The target was the capsid protein from Alloscardovia omnicolens.

Target sequence: MTELNGVSYAPVADDVATGNDRDWLFDRFGEPHAVAVTIDLASFASVVDAGDTSSEGTIPSGLFLEVADNGVATLAGASSTKINAVLADPIKVKFTKTGLSGKLVVSAIWNAVIRRDRIKNNNAGQKFATTSLYNYTGSGVPTSLPAAPQV

Starting minibinder sequence: DDISDEEVPRFMHENFGIDEHDDLYRTPIIIVFESSGDDADEEVAREILRYIRRFQRYLRRHR

A model of the two together, with the target as the first chain:
Amino acid sequence: MTELNGVSYAPVADDVATGNDRDWLFDRFGEPHAVAVTIDLASFASVVDAGDTSSEGTIPSGLFLEVADNGVATLAGASSTKINAVLADPIKVKFTKTGLSGKLVVSAIWNAVIRRDRIKNNNAGQKFATTSLYNYTGSGVPTSLPAAPQV
Amino acid sequence: DDISDEEVPRFMHENFGIDEHDDLYRTPIIIVFESSGDDADEEVAREILRYIRRFQRYLRRHR
Repeated sequence: MTELNGVSYAPVADDVATGNDRDWLFDRFGEPHAVAVTIDLASFASVVDAGDTSSEGTIPSGLFLEVADNGVATLAGASSTKINAVLADPIKVKFTKTGLSGKLVVSAIWNAVIRRDRIKNNNAGQKFATTSLYNYTGSGVPTSLPAAPQV
Repeated sequence: DDISDEEVPRFMHENFGIDEHDDLYRTPIIIVFESSGDDADEEVAREILRYIRRFQRYLRRHR
């Protein structure tokens, strides 16, 4: 038995070993409002952490996502300008001969205060796709009003 | 905190891009810290969350 020829469907989590340890979160304020998104597992092959066997792995939580209006989420690329969510839960996966396959509904967090350096697919050139959502990327909290715009 | 409650919506909009007319939990809001977690980063995160809570109170009173 050199390779598992199973089908990769919705993950069966090991509740004890891989719980919701979200070290990339500062605070849980957005967790109750996480949204369901659809992913294609093949698109996440580059971020799978190796499991106990060569046919198993884990897609970690804390991945920057691009969620489209139709609810399909993709892994944010290194030059993404449209990040708008973070993968909420780790996903246990099994590889077949043809690699990772399957589509599934997973949870994404879109209201968060996060540690960027804990995001596995973090890249310095990435930008968030928000006209109404904002990221704070400074070194300290603003404590005064910015100057009013000239009219 | 140097700003009044009446100034919170402008502060949130200009520093975080959050509009007072947005539903806070129905609009994606991701606040991202560039530096690694330590005591200073935790302090900054707590202050940002304090402003988010002040903004939530403002919206409740004025909606």

All structures and effects on binding described here came from computational prediction, not from experiments.

The first variant changed the binder's F to W at position 16, I to L at position 18 and I to P at position 30. It underperformed the starting design in silico. Neither binder was placed reliably on the target, so contacts could not explain why. Proline lacks a backbone NH and may have disturbed the strand containing position 30, but it was not tested alone.

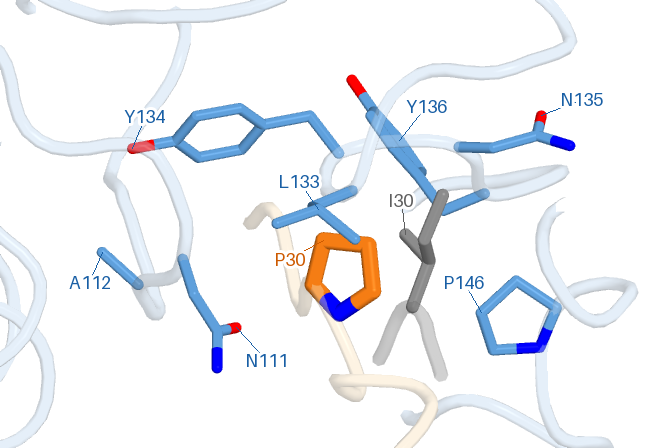
I to P at position 30 near target A112 and Y134, with the old binder laid onto the new pose, the old side chain gray, the new one orange and target residues blue. Only one of the repeated predictions is pictured each time, with dashes for its possible hydrogen bonds; only those that persist from model to model count as bonds in the text.

Replacing E with Q at loop position 34 and I with W at position 48, in the second helix, was predicted to be neutral. The binding mode stayed uncertain, and the starting design remained the baseline, the design on which further replacements were made.

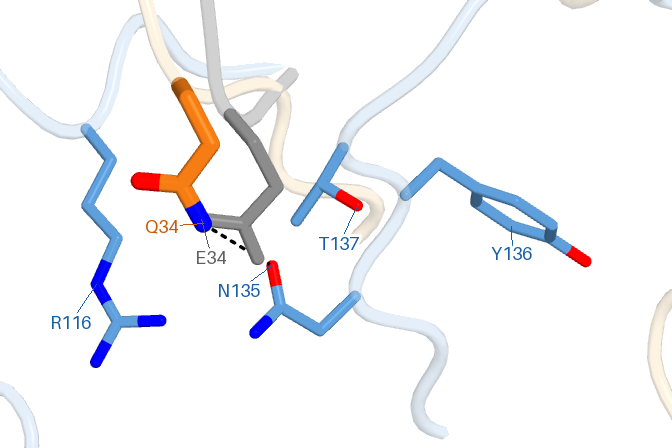
E to Q at position 34, with target R116, N135 and Y136.

Two loop replacements, Y to D at position 25 and E to D at position 34, made little difference in silico. Again no dependable interface emerged, and the variant was set aside.

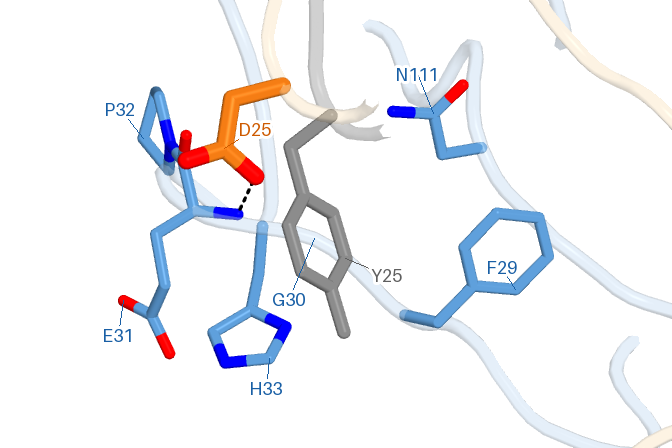
Y to D at position 25, with target F29, G30 and E31.

A variant combining I to L at position 29, I to V at position 31 and E to D at position 34 outperformed the baseline in silico and replaced it. The binder's strand now paired with a target strand: L29 formed backbone hydrogen bonds with target W110 and A112, while V31 formed them with target A112 and I114 and rested against V113. Binder D34 lay against target D117, an unfavorable meeting of like charges. Since D34 had brought no gain in the previous variant, the strand replacements were the likelier cause, although neither was isolated.

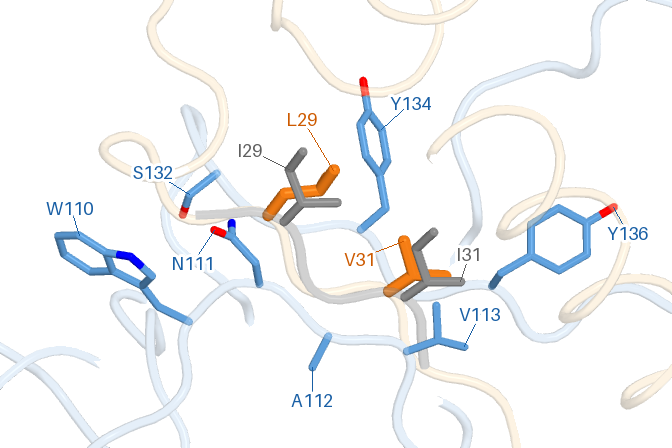
I to V at position 31 and I to L at position 29, with target W110, A112 and V113.

In the second helix, E to R at position 43 and E to A at position 47 were predicted to be tolerated. Neither position held a consistent target contact before or after, which probably explained why such changes in charge mattered so little. The baseline was unchanged.

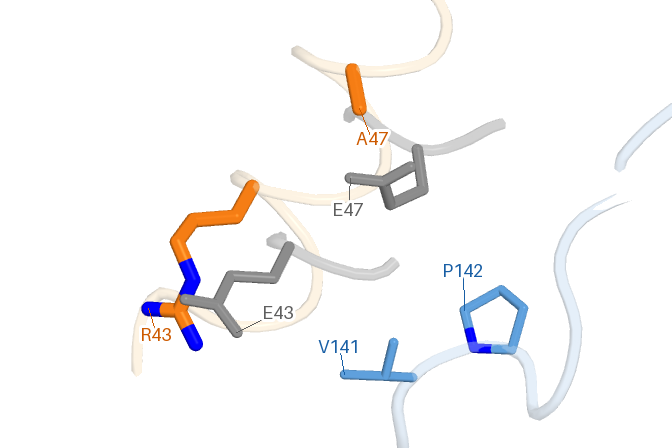
E to A at position 47 and E to R at position 43, with target V141 and P142.

On its own, I to L at position 30 was predicted to be advantageous. The isoleucine had touched target A85, W110 and L133 and made backbone hydrogen bonds with S132 and Y134. Leucine kept only A85 and W110 of these, but added target N84, V86 and F128, while binder L29 gained contact with target F29 and L133. Leucine branches farther from the backbone, which may have suited this largely hydrophobic patch in this baseline. L30 was carried forward.

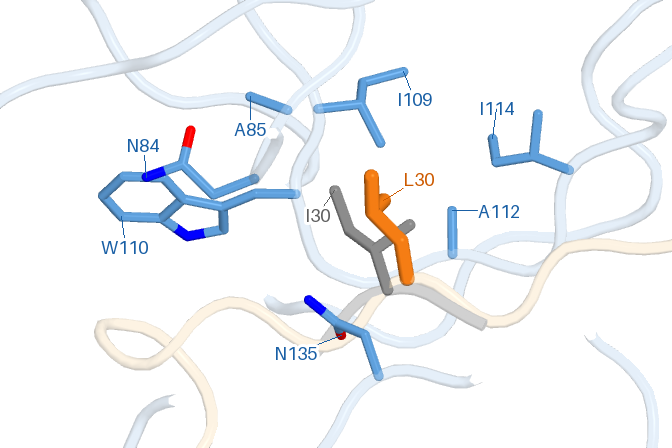
I to L at position 30, with target N84, A85 and W110.

The next variant carried F to Y at position 33, D to V at position 41 and E to L at position 47. It underperformed in silico and was dropped. In the strand, Y33 preserved the phenylalanine's contacts with target F26, V113, I114 and R115 and added a hydrogen bond to R115. However, helix positions 41 and 47 lost their faint contacts with target V141 and L145, the binder shifted, and its I48 came away from target Y136.

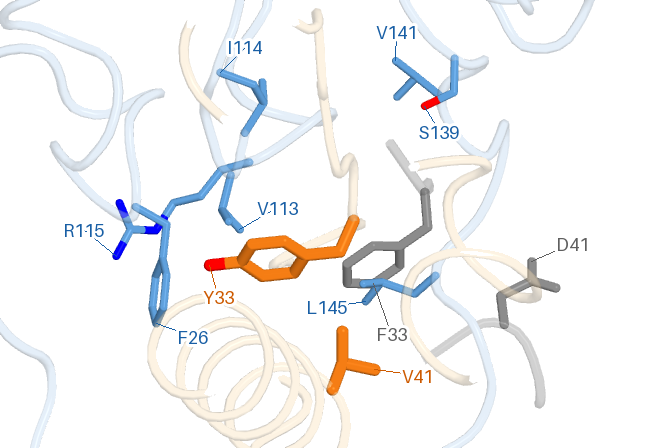
F to Y at position 33 and D to V at position 41, with target F26, R115 and V141.

Tried alone, Y to D at position 25 was predicted to be tolerated. Aspartate still lay against target E31 and exchanged a backbone hydrogen bond with target W110 for a bond to the backbone of E31. The loop seemed to have traded comparable interactions, and the baseline kept Y25.

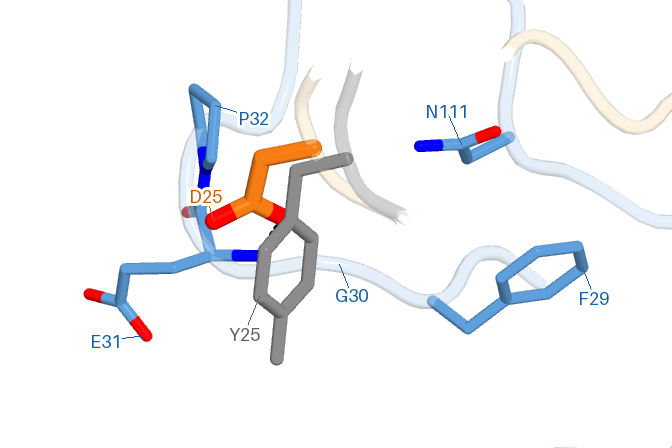
Y to D at position 25, with target G30, E31 and N111.

Together, R to M at position 10, L to W at position 30 and F to H at position 33 were predicted to be severely damaging, and were discarded. The binder no longer had a credible placement. R10, in the first helix, had only grazed target P149, whereas L30 and F33 had been closely packed. Crowding by tryptophan or the loss of hydrophobic contact with histidine was therefore a more plausible cause.

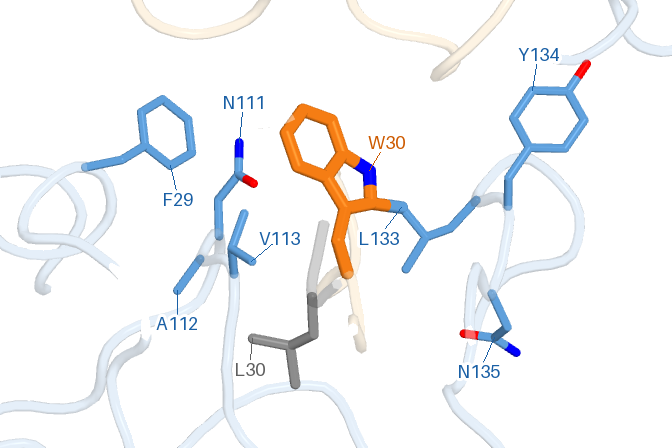
L to W at position 30, with target A112, L133 and Y134.

With L to V at position 24 and V to L at position 31, the design underperformed in silico, so the baseline stood. Loop residue 24 still brushed target N111, and L31 kept valine's backbone bonds and its contact with target V113. The contacts did not account for the decline.

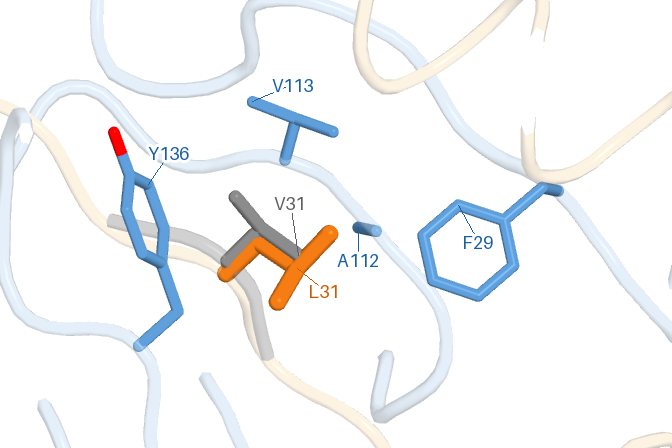
V to L at position 31, with target F29, A112 and V113.

Changing D to T at position 22 and D to N at position 41 was predicted to be advantageous, and both entered the baseline. Loop position 22 had no stable target contact in either form, and position 41 merely moved its light touch from target V141 to Y136. Elsewhere, binder V32 gained contact with target F64, while binder R60 lost a salt bridge to target E31. Removing negative charge may have helped, but the contacts offered no clear explanation.

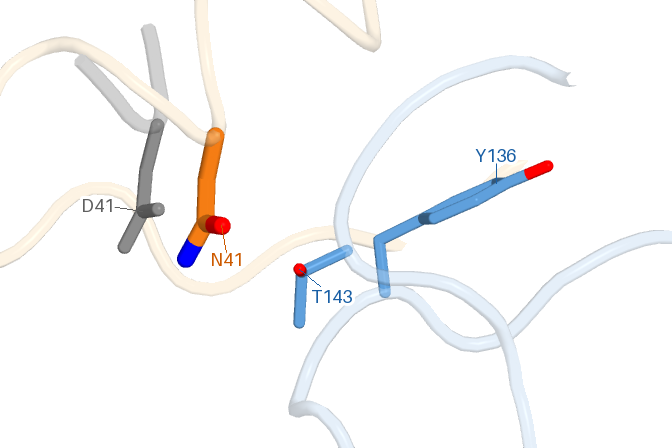
D to N at position 41, with target Y136 and T143.

A variant with P to I at position 9 and L to F at position 24 outperformed that baseline in silico and succeeded it. Where L24 had barely reached target N111, F24 settled against target F29, plausibly a favorable pairing of aromatic rings. Position 9 stayed off the interface, though removing proline could have steadied the first helix. Either replacement might have supplied the gain.

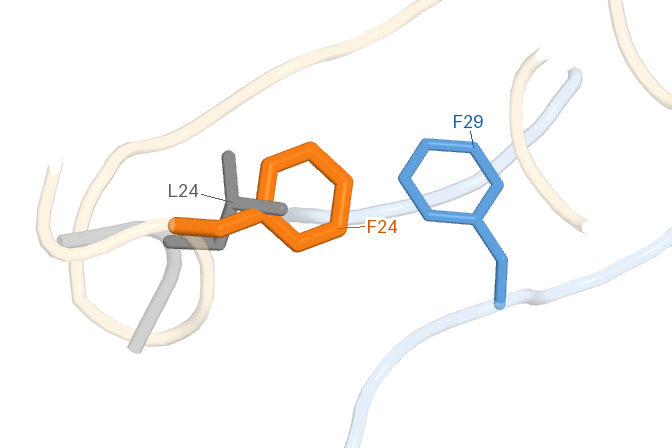
L to F at position 24, with target F29.

The pairing of L to P at position 29 with I to V at position 48 underperformed by a wide margin in silico and was rejected. P29 still touched target F29, but the backbone hydrogen bonds to target W110 and A112 disappeared, consistent with proline's poor fit in a paired strand. The shorter V48 lost the packing against target Y136 and L145 and only skimmed L133. Both losses could have contributed.

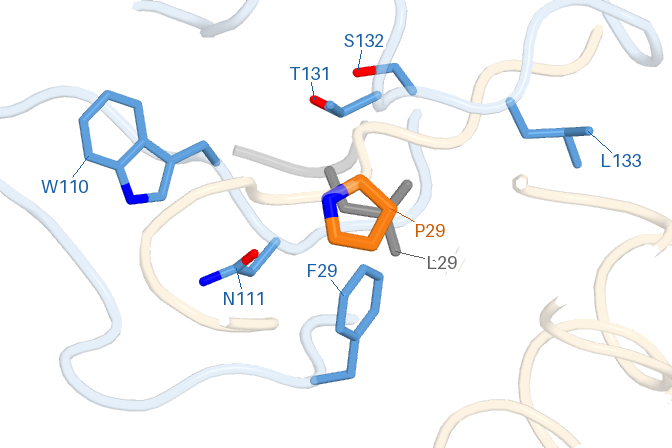
L to P at position 29, with target F29, W110 and N111.

Replacing L with F at position 30 and F with W at position 33 was predicted to be strongly damaging, and neither was kept. Both positions retained their contacts, and F30 even added target I114 and F128, but binder V32 separated from target F64. The larger rings may have strained the fit of the strand between them, a reminder that touching more residues need not mean fitting better.

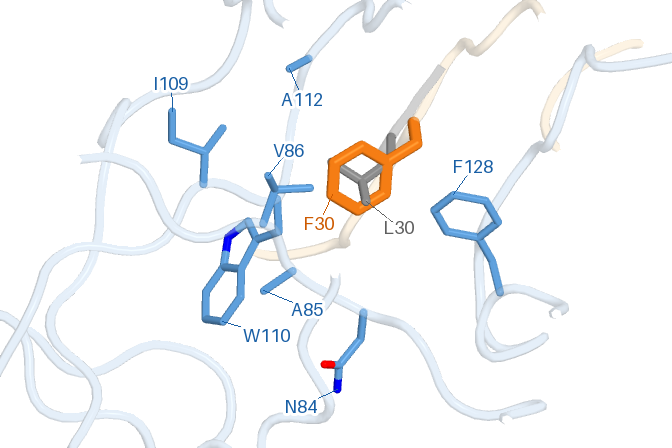
L to F at position 30, with target V86, W110 and F128.

As a single replacement, F to Y at position 33 was predicted to be tolerated. Tyrosine reproduced the existing packing and backbone bonds, and its extra hydrogen bond to target R115 brought no evident benefit, so F33 stayed. This suggested that the earlier variant containing Y33 had suffered from V41 or L47, although the baseline had since changed.

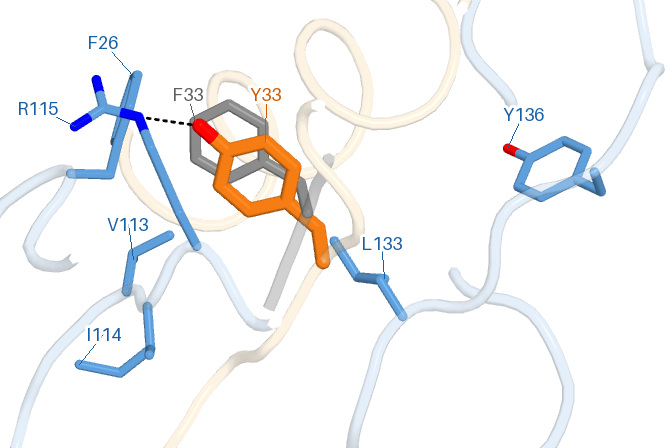
F to Y at position 33, with target F26, V113 and R115.

Another variant introduced Y to K at position 25, P to T at position 28 and L to S at position 30. It greatly underperformed in silico and was abandoned. In the baseline, Y25 had lain against target G30 and E31, P28 against target N84 and W110, and L30 in the adjoining patch. Now no reliable complex was predicted. A small, polar serine was probably a poor substitute for leucine there, but the loop replacements may have shared the blame.

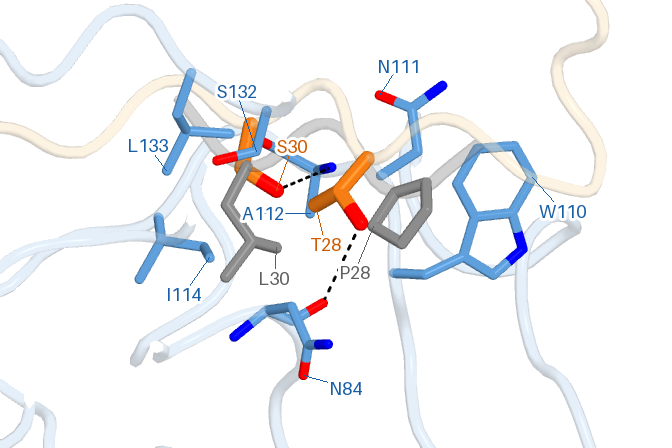
L to S at position 30 and P to T at position 28, with target N84, W110 and A112.

Combining Y to D at position 25 with L to I at position 30 left performance about level in silico, and the baseline held. D25 gave up target G30 and hydrogen-bonded to the backbone of target E31, close to that residue's like charge. I30 kept target N84, A85 and W110 and exchanged V86 for F128.

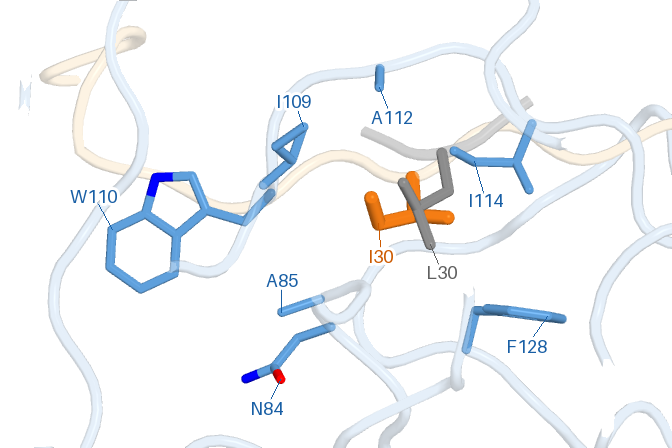
L to I at position 30, with target A85, W110 and F128.

The replacements L to I at position 30 and A to E at position 40 were predicted to be tolerated, but were not adopted. I30 lost target V86, while helix residue 40 remained peripheral, grazing target G140 instead of S139 and V141. As in the preceding variant, binder N41 packed more closely against target Y136. Leucine's earlier advantage over isoleucine thus appeared to depend on the surrounding sequence.

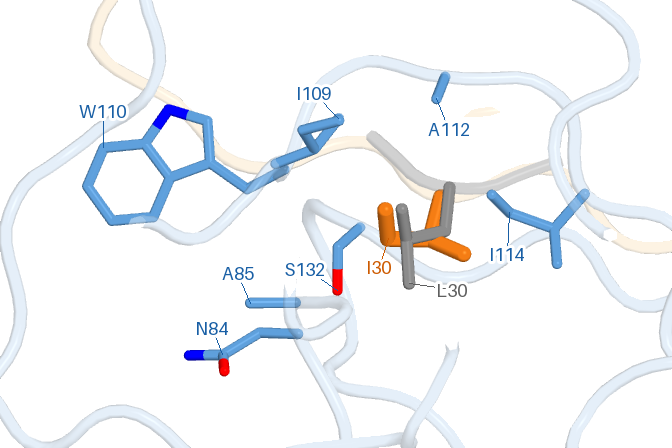
L to I at position 30, with target N84, A85 and W110.

Two neighboring strand replacements, V to W at position 31 and V to L at position 32, were predicted to be severely damaging, and the baseline was retained. Binder V31 had rested against target V113 and paired with the backbone of A112 and I114. Binder V32 had nestled among target F64, I114, R116, F128 and N135 while forming backbone hydrogen bonds with Y134 and Y136. With both valines replaced, the binder could no longer be placed with any certainty. The bulkier side chains may have held the strand too far from the target to pair, although neither replacement was tested alone.

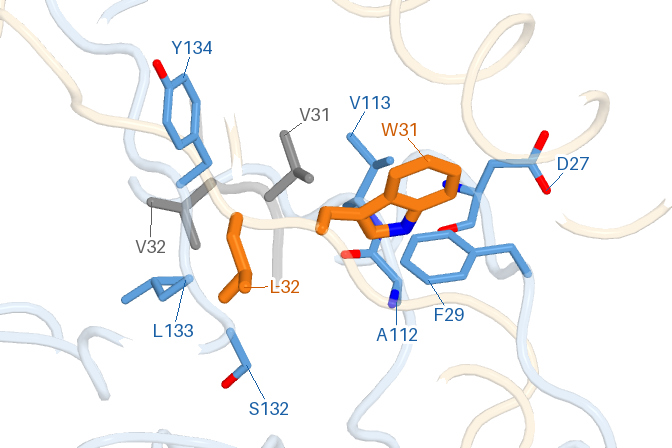
V to W at position 31 and V to L at position 32, with the variant laid onto the earlier design's pose beside target F29, V113 and Y134.

The best design overall was therefore the baseline established by I9 and F24, which also carried T22, L29, L30, V31, D34 and N41. It far outperformed the starting design in silico, and its interface was predicted with confidence.

Final sequence: DDISDEEVIRFMHENFGIDEHTDFYRTPLLVVFDSSGDDANEEVAREILRYIRRFQRYLRRHR

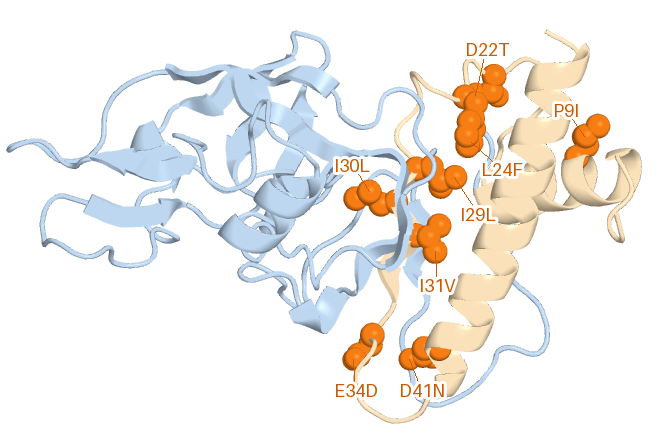
The whole final complex, with the target pale blue, the binder pale orange and side chains that differ from the start as orange spheres.

Above all, the predictions favored a binder strand at positions 29 to 33 whose backbone paired with the target on both sides: L29, V31 and F33 with target W110, A112, I114 and R116, and V32 with target Y134 and Y136. Its preferred side chains were hydrophobic and closely sized: leucine at 29 against target F29, leucine or isoleucine at 30 against target A85 and W110, valine at 31 against target V113, valine at 32 against target F64 and F128, and phenylalanine or tyrosine at 33 against target F26 and R115.

Around that strand, the favored design covered target F29 with F24, L49 and I52, target Y136 with V44 and I48, and target Y134 with N15 and F16. Binder P28 rested on target W110, and binder R53 formed a salt bridge with target D27. Positions 25, 40 and 43 accepted changes in charge. The predictions disfavored variants with proline in the strand, aromatic residues or serine at 30, larger residues at 31 or 32, histidine or tryptophan at 33, or a shorter side chain at 48, although each of these warnings came from replacements made in combination.